Substitutions in a nanobody designed against the repressor TraM

The target was the transcriptional repressor TraM from Phyllobacteriaceae: MSAQNPARDRPAPSAERSIASLLENLSEVERERLAVDVIRQNRRYLEHAQTLFERLRNSDGAIAVHGDAGRNDLRHEYHFALVNLSGHHQVVRAVIDALGYVPDVPDATSSGETAQGLN

The starting binder was a 126-residue nanobody (VHH): QVQLVESGGGLVQAGGSLRLSCAVSGRTSSLNAMGWFRQAPGKEREFVATIILLVGTTLYADSVKGRFTISRDTAKNMVFLQMNSLKIEDTALYYCAVSGSDRYPGIPEPSGYDYWGQGTQVTVSS

Predicted complex (target, then binder):
């Protein structure tokens, strides 16, 4: 009796559409294309959260103009953006772990702001 | 458990450049973001730039885009801020910050960062 212990080796097909399972059936080119798209989406989440943060900071200085109700809605949108960003960071981590490397993802809108975190 | 030491600040004329450095030491095995913040007198500490370590994504405050560049040297556990085309409005105490948790990696708030340096002063004169 070998490595067929059900408690240890049981697959979880109903528990997951895990990202690793989705990537398993794709070619390396297809996996990398998905990883690039996921990283680009993560950049949008980061920028969106920053935009909402800047609006909240500005609304503190303009409270008398916008009222408390509009500011509460903006705070809700910001917290929702943070929840989405936090969740999506886990998606990025899972995709990169399954791919095994980090693909190069150039900034489509600016060549002068390309990340230079390497020496 | 993590210590940060900034350097490279100083006095510089408007239009000039400076490069800030941050040495990160201690238990660095689970860091997920490194960034820079700044605080001018009478103002709140504000986001400048961050790098998400997992994928190398960078994010910049609108006020510094195109002028500042964040980078890192993974082998030396250092993070840098290259500041070009400096303006009088860039005068501030600049802080290095790192996050060791998955709570809001790369967010533009100080609350997303667990460890902070003591800061390095940048003064831009006309």

The site lay mainly on helical stretches of TraM, from Ile39 to Arg57 and from Tyr78 to Ile96, where hydrophobic side chains mixed with charged and polar ones. The nanobody met it through the CDR2 and CDR3 loops and part of its framework. Residues are numbered sequentially along each chain, not by an antibody scheme. All structures and effects on binding described here were computed, not measured. Each variant was compared with the parent sequence, meaning the best design up to that point.

The variant p.Gly106Ala/p.Ile107Pro altered neighbouring CDR3 residues, of which Gly106 grazed target Leu46 and Ile107 grazed Leu82 and Leu85. The pair was predicted to be harmless but no improvement, and the parent stayed. In a shifted pose, Pro107 packed against Leu46, Ala106 found no steady partner, and binder Pro108 lost target Gln50. The gain and loss may have cancelled.

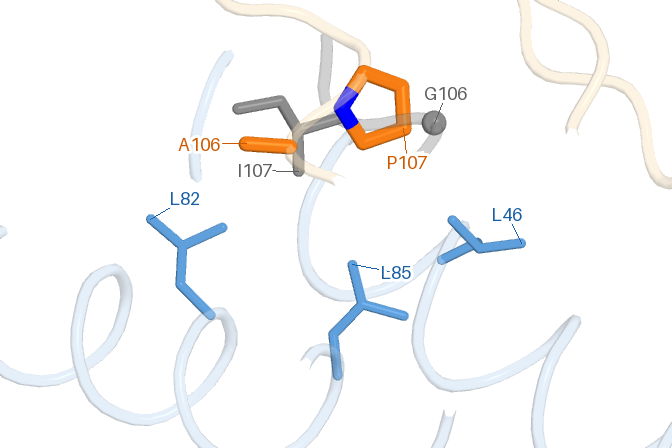
The p.Gly106Ala/p.Ile107Pro substitutions near target Leu46, Leu82 and Leu85, with old side chains in gray, new ones in orange and target residues in blue. In every panel, a dashed line is a polar contact in that particular model; the description keeps to bonds found in a majority of the models.

In CDR3, p.Pro105Ile replaced a proline that rested against target His89. Predicted binding was about the same, and the substitution was dropped. Isoleucine also rested on His89, apparently doing the same job, although contacts elsewhere lapsed, including the salt bridge from framework Glu46 to target Arg57.

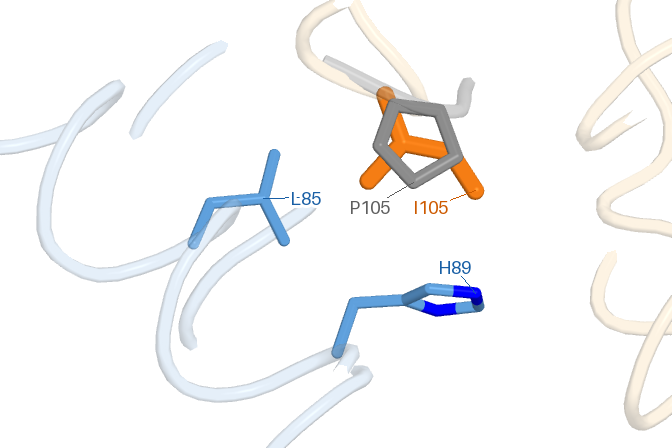
The p.Pro105Ile substitution beside target Leu85 and His89.

The variant p.Leu54Ile/p.Ile107Asp changed a CDR2 leucine packed against target His89, Val92 and Arg93, along with the isoleucine near Leu82 and Leu85. It was predicted to bind worse and was discarded. The pose moved, Ile54 touched Arg93 and Ile96 instead, and Asp107 only brushed Tyr78. Binder Val55 lost target Ile96 and Val102, while binder Asp62 came near the similarly charged target Glu54. Poorer packing at 54 or a carboxylate near leucines could each have been responsible.

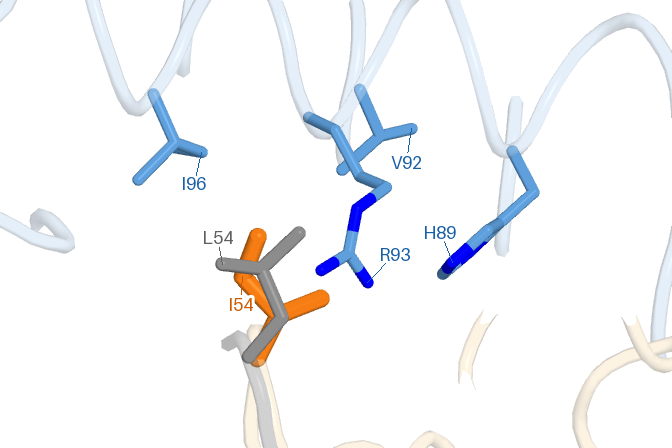
The p.Leu54Ile substitution among target His89, Val92, Arg93 and Ile96.

With p.Thr57Tyr/p.Pro105Phe, aromatic rings replaced a CDR2 threonine lying on target Arg43 and Leu46 and the proline on His89. This was predicted to boost binding, and it became the parent sequence. Tyr57 packed on Arg43 and Glu47 and hydrogen-bonded to Glu47, whereas Phe105 had no steady contact. The binder also repositioned, so that Leu54 reached target Ile96 and Val55 gained Asn42 and a backbone hydrogen bond to Arg43, while leaving Ile96 and Val102. Tyrosine can lie along charged side chains and offer them a hydroxyl, a plausible benefit here, but neither substitution was tested alone.

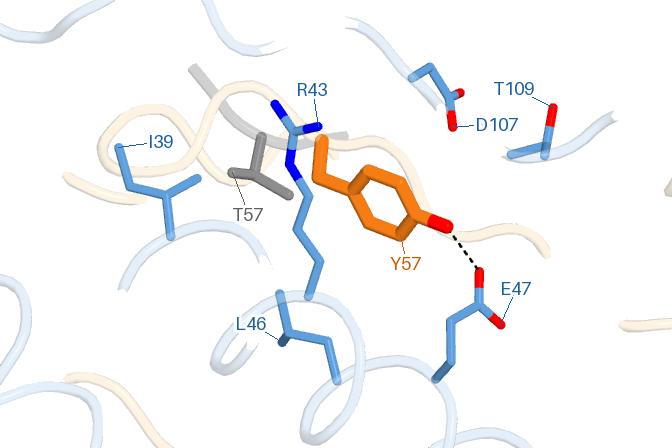
The p.Thr57Tyr substitution with target Arg43, Leu46 and Glu47 among the surrounding residues.

The substitution p.Val55Leu lengthened the CDR2 residue that sat against target Ile39, Asn42 and Arg43 and made a backbone hydrogen bond to Arg43. The variant was predicted to bind far worse, so valine stayed. Leu55 kept Ile39 and Asn42 and reached Val92, but the pose changed: positions 55 and 56 both lost their backbone bonds to Arg43, and binder Leu54 lost Val92. Leucine branches farther from the backbone than valine does, and that shape probably pushed the loop out of its seat.

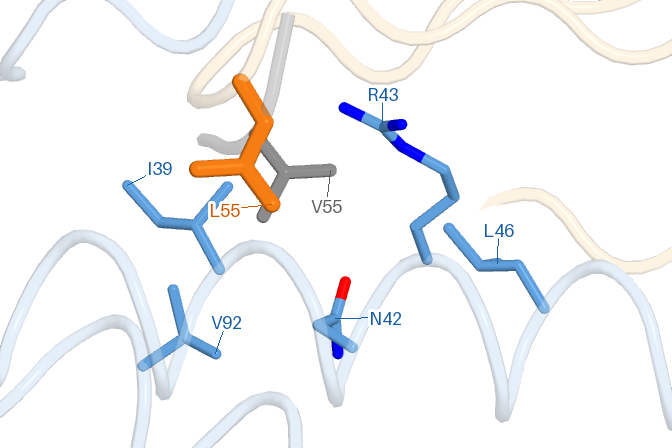
The p.Val55Leu substitution among target Ile39, Asn42, Arg43, Leu46 and Val92.

In p.Pro108Phe, the residue replaced was a CDR3 proline touching target Phe53. The change was predicted to be helpful and was carried forward. Phe108 spread across Ala49, Gln50 and Phe53. As the pose adjusted, framework Phe47 moved from target Gln50 to Phe53 and the salt bridge to Arg57 returned, although CDR2 lost some contact with Arg43. The larger hydrophobic side chain likely covered helix surface that proline could not reach.

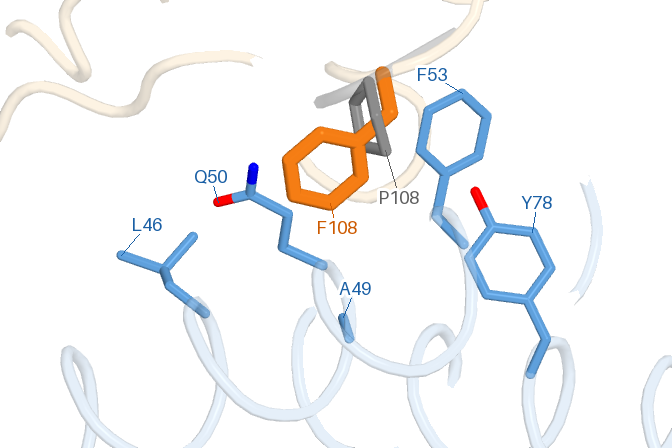
The p.Pro108Phe substitution near target Ala49, Gln50 and Phe53.

The variant p.Tyr104Phe/p.Phe105Pro removed the hydroxyl from a CDR3 tyrosine packed on target Leu46, Leu85 and His89, and restored proline where Phe105 now touched Ser86. It was predicted to bind about as well as the parent and was not kept. Phe104 lay on Leu85, Ser86 and His89, and Pro105 had no steady partner. Neither the hydroxyl nor the ring at 105 seemed essential.

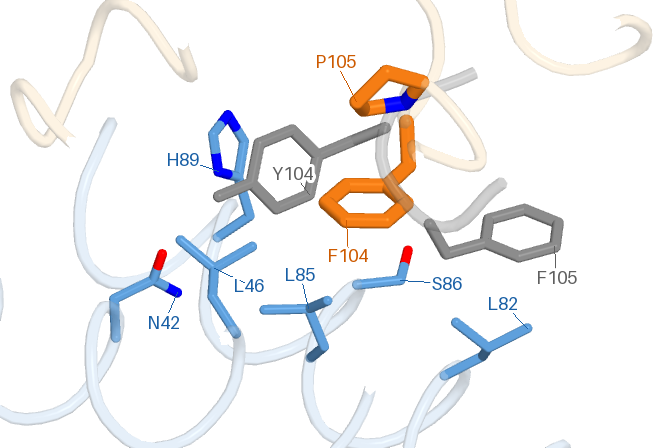
The p.Tyr104Phe/p.Phe105Pro substitutions near target Leu46, Leu85, Ser86 and His89.

Smaller polar residues came in with p.Tyr57Ser/p.Tyr104Asp. Tyr57 had packed on target Arg43 and Leu46 and bonded to Glu47, while Tyr104 had covered Leu46, Leu85 and His89. The exchange was predicted to be harmless, with no gain to justify keeping it. Ser57 merely grazed Leu46, and Asp104 made no lasting contact. Binder Val55 regained target Val102, but the contacts did not explain why losing both rings cost so little.

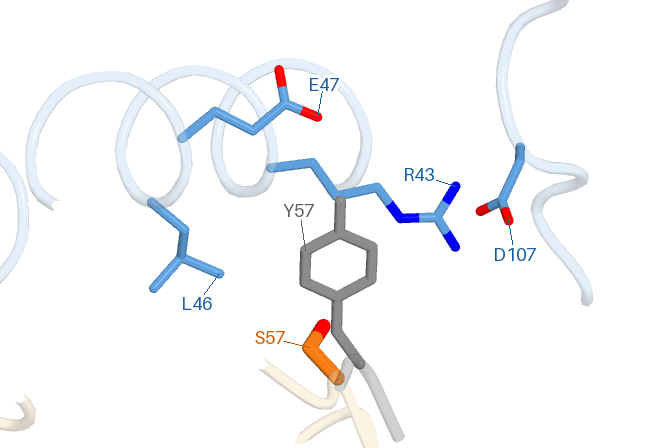
The p.Tyr57Ser substitution beside target Arg43, Leu46 and Glu47.

The variant p.Tyr104Phe/p.Phe105Asp again changed the residues facing target Leu46, Leu85, Ser86 and His89. No real change in binding was predicted, and the parent stood. Phe104 covered that whole patch, while Asp105 barely reached Leu82. Binder Asp102 formed a salt bridge with target Arg93, and binder Glu109 lost its hydrogen bond to Tyr78. The aspartate at 105 was probably tolerated because it stayed at the margin.

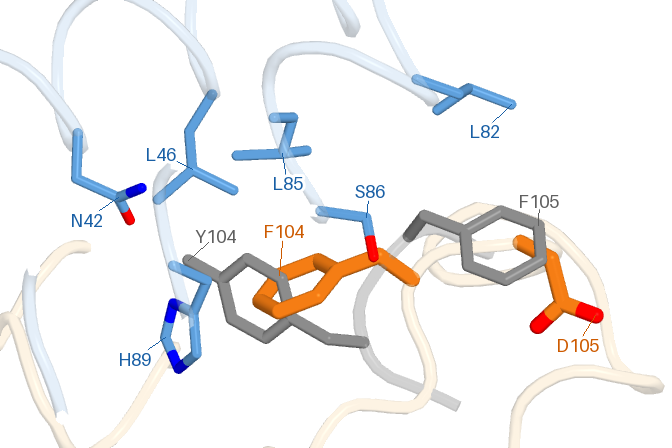
The p.Tyr104Phe/p.Phe105Asp substitutions near target Leu46, Leu82, Leu85, Ser86 and His89.

In p.Leu59Val/p.Tyr104Thr, a CDR2 leucine on target Leu46 was shortened together with the tyrosine on Leu46, Leu85 and His89. Predicted binding hardly moved, and neither substitution was retained. Val59 still reached Leu46, while Thr104 just brushed Ser86. Binder Tyr57 traded its bond with target Glu47 for one with the backbone of Ile39. A smaller aliphatic residue appeared sufficient at 59.

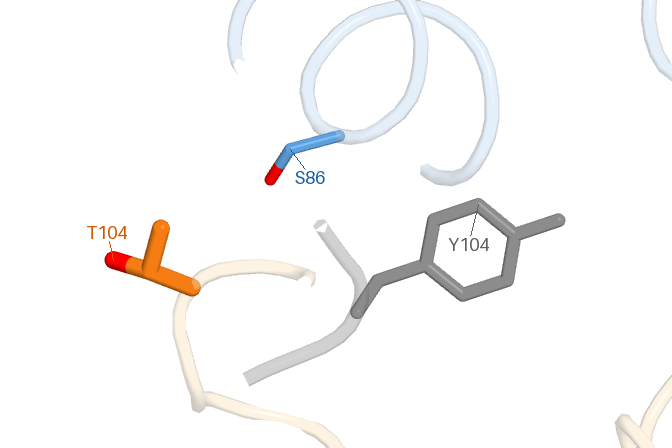
The p.Tyr104Thr substitution near target Ser86, with the old binder laid onto the new pose.

On its own, p.Leu59Met put a flexible, unbranched side chain in place of the leucine on target Leu46. It was predicted to be neither helpful nor harmful, so leucine remained. Met59 kept Leu46 and extended to Glu47 and Gln50, while binder Glu109 took over from Phe47 in touching target Phe53. Nonpolar contact with those polar neighbours presumably added little.

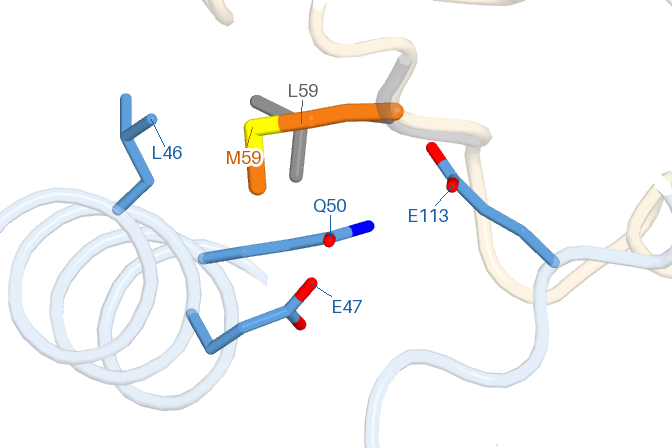
The p.Leu59Met substitution beside target Leu46, Glu47 and Gln50.

The variant p.Gly56Ser/p.Ile107Pro changed a CDR2 glycine with no steady contact and the CDR3 isoleucine, which by then grazed target Leu46. It was predicted to bind better and became the new parent. Ser56 made a backbone hydrogen bond to Arg43, and Pro107 packed on Leu85. Both substitutions restrict the backbone and may have steadied their loops. The credit could not be divided, and Pro107 had brought no predicted gain when paired with Ala106 in the starting sequence.

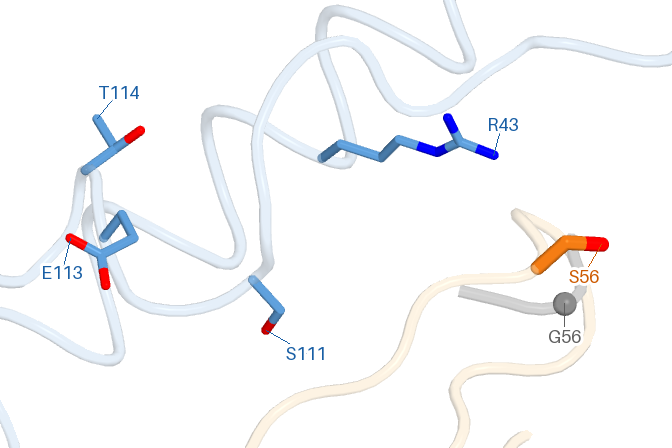
The p.Gly56Ser substitution near target Arg43, Ser111, Glu113 and Thr114.

The variant p.Asn32Phe/p.Leu59Tyr replaced a CDR1 asparagine hydrogen-bonded to target His89 and Arg93, and the leucine on Leu46. This was predicted to diminish binding and was set aside. Phe32 packed on His89 but could not supply the hydrogen bonds. Tyr59 left Leu46 for Gln50 and Glu54, bonding to Glu54 and Arg57. With the pose displaced, binder Leu54 lost target Ile96 and Ser56 lost Arg43. The new polar bonds apparently did not repay these losses, though either substitution could have caused the decline.

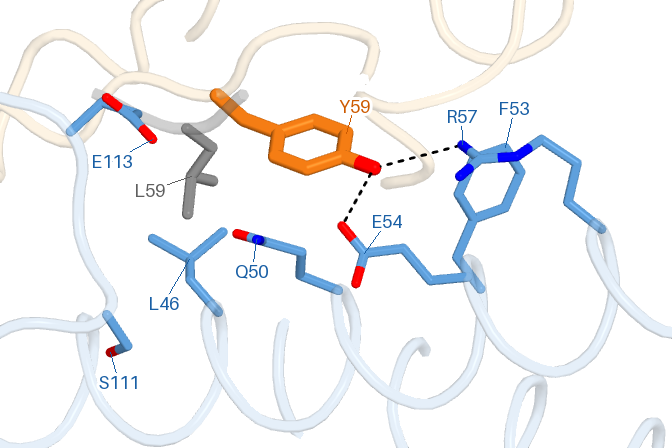
The p.Leu59Tyr substitution near target Leu46, Gln50, Glu54 and Arg57.

Aliphatic residues replaced tyrosines in p.Tyr57Val/p.Tyr104Leu. Tyr57 had engaged target Arg43, Leu46 and Glu47, whereas Tyr104 in this parent only skimmed Leu82 and Ser86. The variant was predicted to bind much like the parent, which was retained. Val57 held only Arg43, but Leu104 packed on Leu85 and His89 and made a backbone hydrogen bond to Ser86. Gains in CDR3 may have offset losses in CDR2.

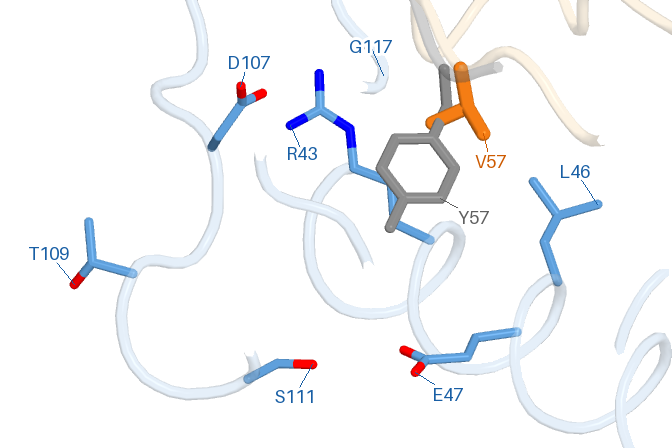
The p.Tyr57Val substitution with target Arg43, Leu46 and Glu47 among the nearby residues.

The variant p.Gly106Ile/p.Phe108Leu enlarged a glycine that barely met target Leu82 and replaced the ring on Ala49, Gln50 and Phe53. It was predicted to leave binding essentially unchanged and was not adopted. Ile106 packed on Leu82, and Leu108 kept the same partners as phenylalanine. Position 108 thus seemed to need hydrophobic bulk more than aromaticity, although Ile106 could have masked a small loss.

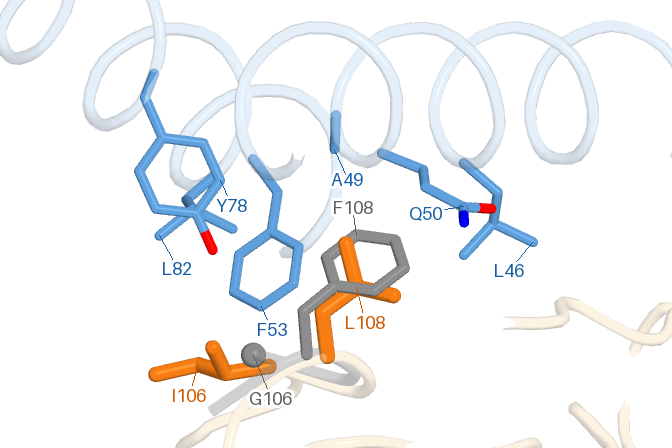
The p.Gly106Ile/p.Phe108Leu substitutions near target Ala49, Gln50, Phe53 and Leu82.

In p.Leu54Phe/p.Phe105Val, the outgoing leucine lay on target His89, Val92, Arg93 and Ile96. The outgoing phenylalanine by then packed on Leu85, Ser86 and His89, with a backbone bond to Ser86. Together the changes were predicted to be harmless, without displacing the parent. Phe54 kept the leucine's partners except Val92, which binder Val55 picked up, and Val105 only brushed Leu82 and Ser86. The patch facing 54 apparently had room for a ring.

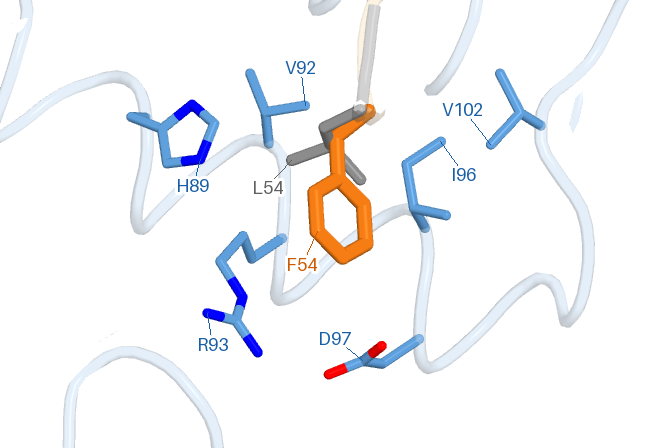
The p.Leu54Phe substitution among target His89, Val92, Arg93 and Ile96.

The variant p.Val55Ile/p.Ser101Asp altered the valine on target Ile39, Asn42 and Arg43 and a CDR3 serine grazing Gln90 and Arg93. Binding was predicted to stay level, and the parent stayed too. Ile55 held Ile39 and Asn42, while Asp101 barely touched Arg93 and formed no salt bridge. The backbone bonds from 55 and 56 to Arg43 disappeared, so their loss alone was unlikely to explain the leucine result. Isoleucine shares valine's branching at the beta carbon, which may be why it fitted without shifting the pose.

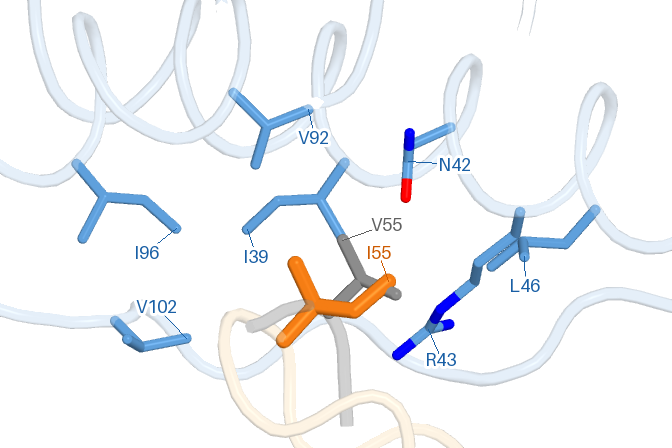
The p.Val55Ile substitution near target Ile39, Asn42, Arg43 and Val92.

With p.Tyr57Gln/p.Tyr104Phe, the substitutions fell on the tyrosine engaging target Arg43, Leu46 and Glu47 and the one skimming Leu82 and Ser86. The predicted effect was negligible, and the variant was not kept. Gln57 packed on Arg43 and Leu46 without bonding to Glu47, Phe104 remained peripheral, and binder Ser56 lost its bond to Arg43. As with serine and valine at 57, the link to Glu47 looked dispensable.

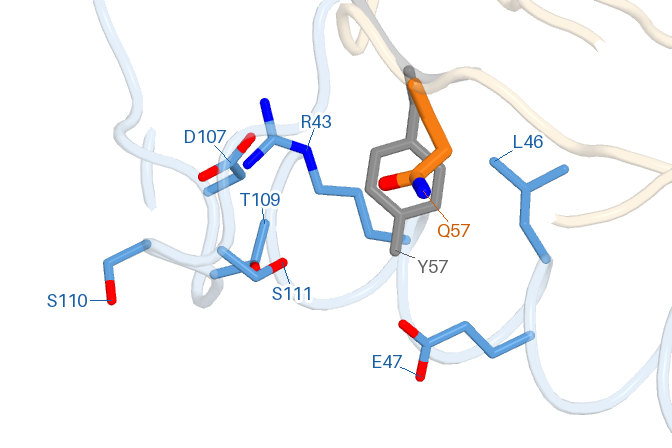
The p.Tyr57Gln substitution with target Arg43, Leu46 and Glu47 among the nearby residues.

The best design was p.Gly56Ser/p.Thr57Tyr/p.Pro105Phe/p.Ile107Pro/p.Pro108Phe, which had a confidently modelled interface and was predicted to bind far better than the start: QVQLVESGGGLVQAGGSLRLSCAVSGRTSSLNAMGWFRQAPGKEREFVATIILLVSYTLYADSVKGRFTISRDTAKNMVFLQMNSLKIEDTALYYCAVSGSDRYFGPFEPSGYDYWGQGTQVTVSS

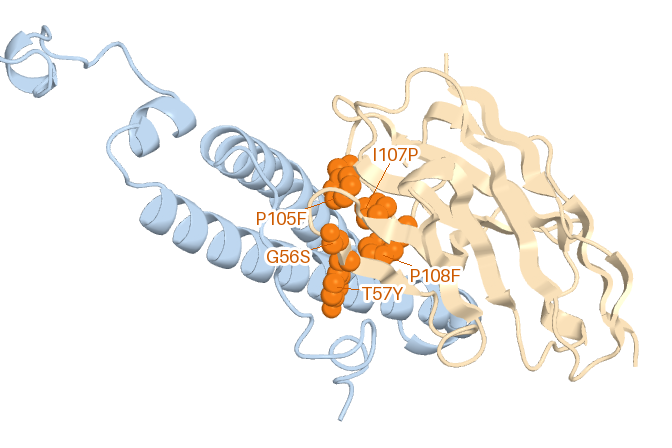
The final complex, with the target in pale blue, the binder in pale orange and side chains that differ from the start as orange spheres.

Overall, the predictions favored well-fitted hydrophobic side chains against the TraM helices. The clearest gain came from bulk at binder position 108, over target Ala49, Gln50 and Phe53, where phenylalanine helped on its own and leucine appeared adequate. In CDR2, they favored a beta-branched residue at 55 against target Ile39 and Asn42, leucine or phenylalanine at 54 against His89, Arg93 and Ile96, and leucine, valine or methionine at 59 against Leu46. Binder Asn32 supplied hydrogen bonds to target His89 and Arg93. Ser56 with Pro107, and Tyr57 with Phe105, were favored as pairs, though positions 57, 104 and 105 accepted very different side chains. The predictions argued most strongly against leucine at 55, and also against Ile54 combined with Asp107 and Phe32 combined with Tyr59, each of which moved the binder and disturbed its CDR2 contacts.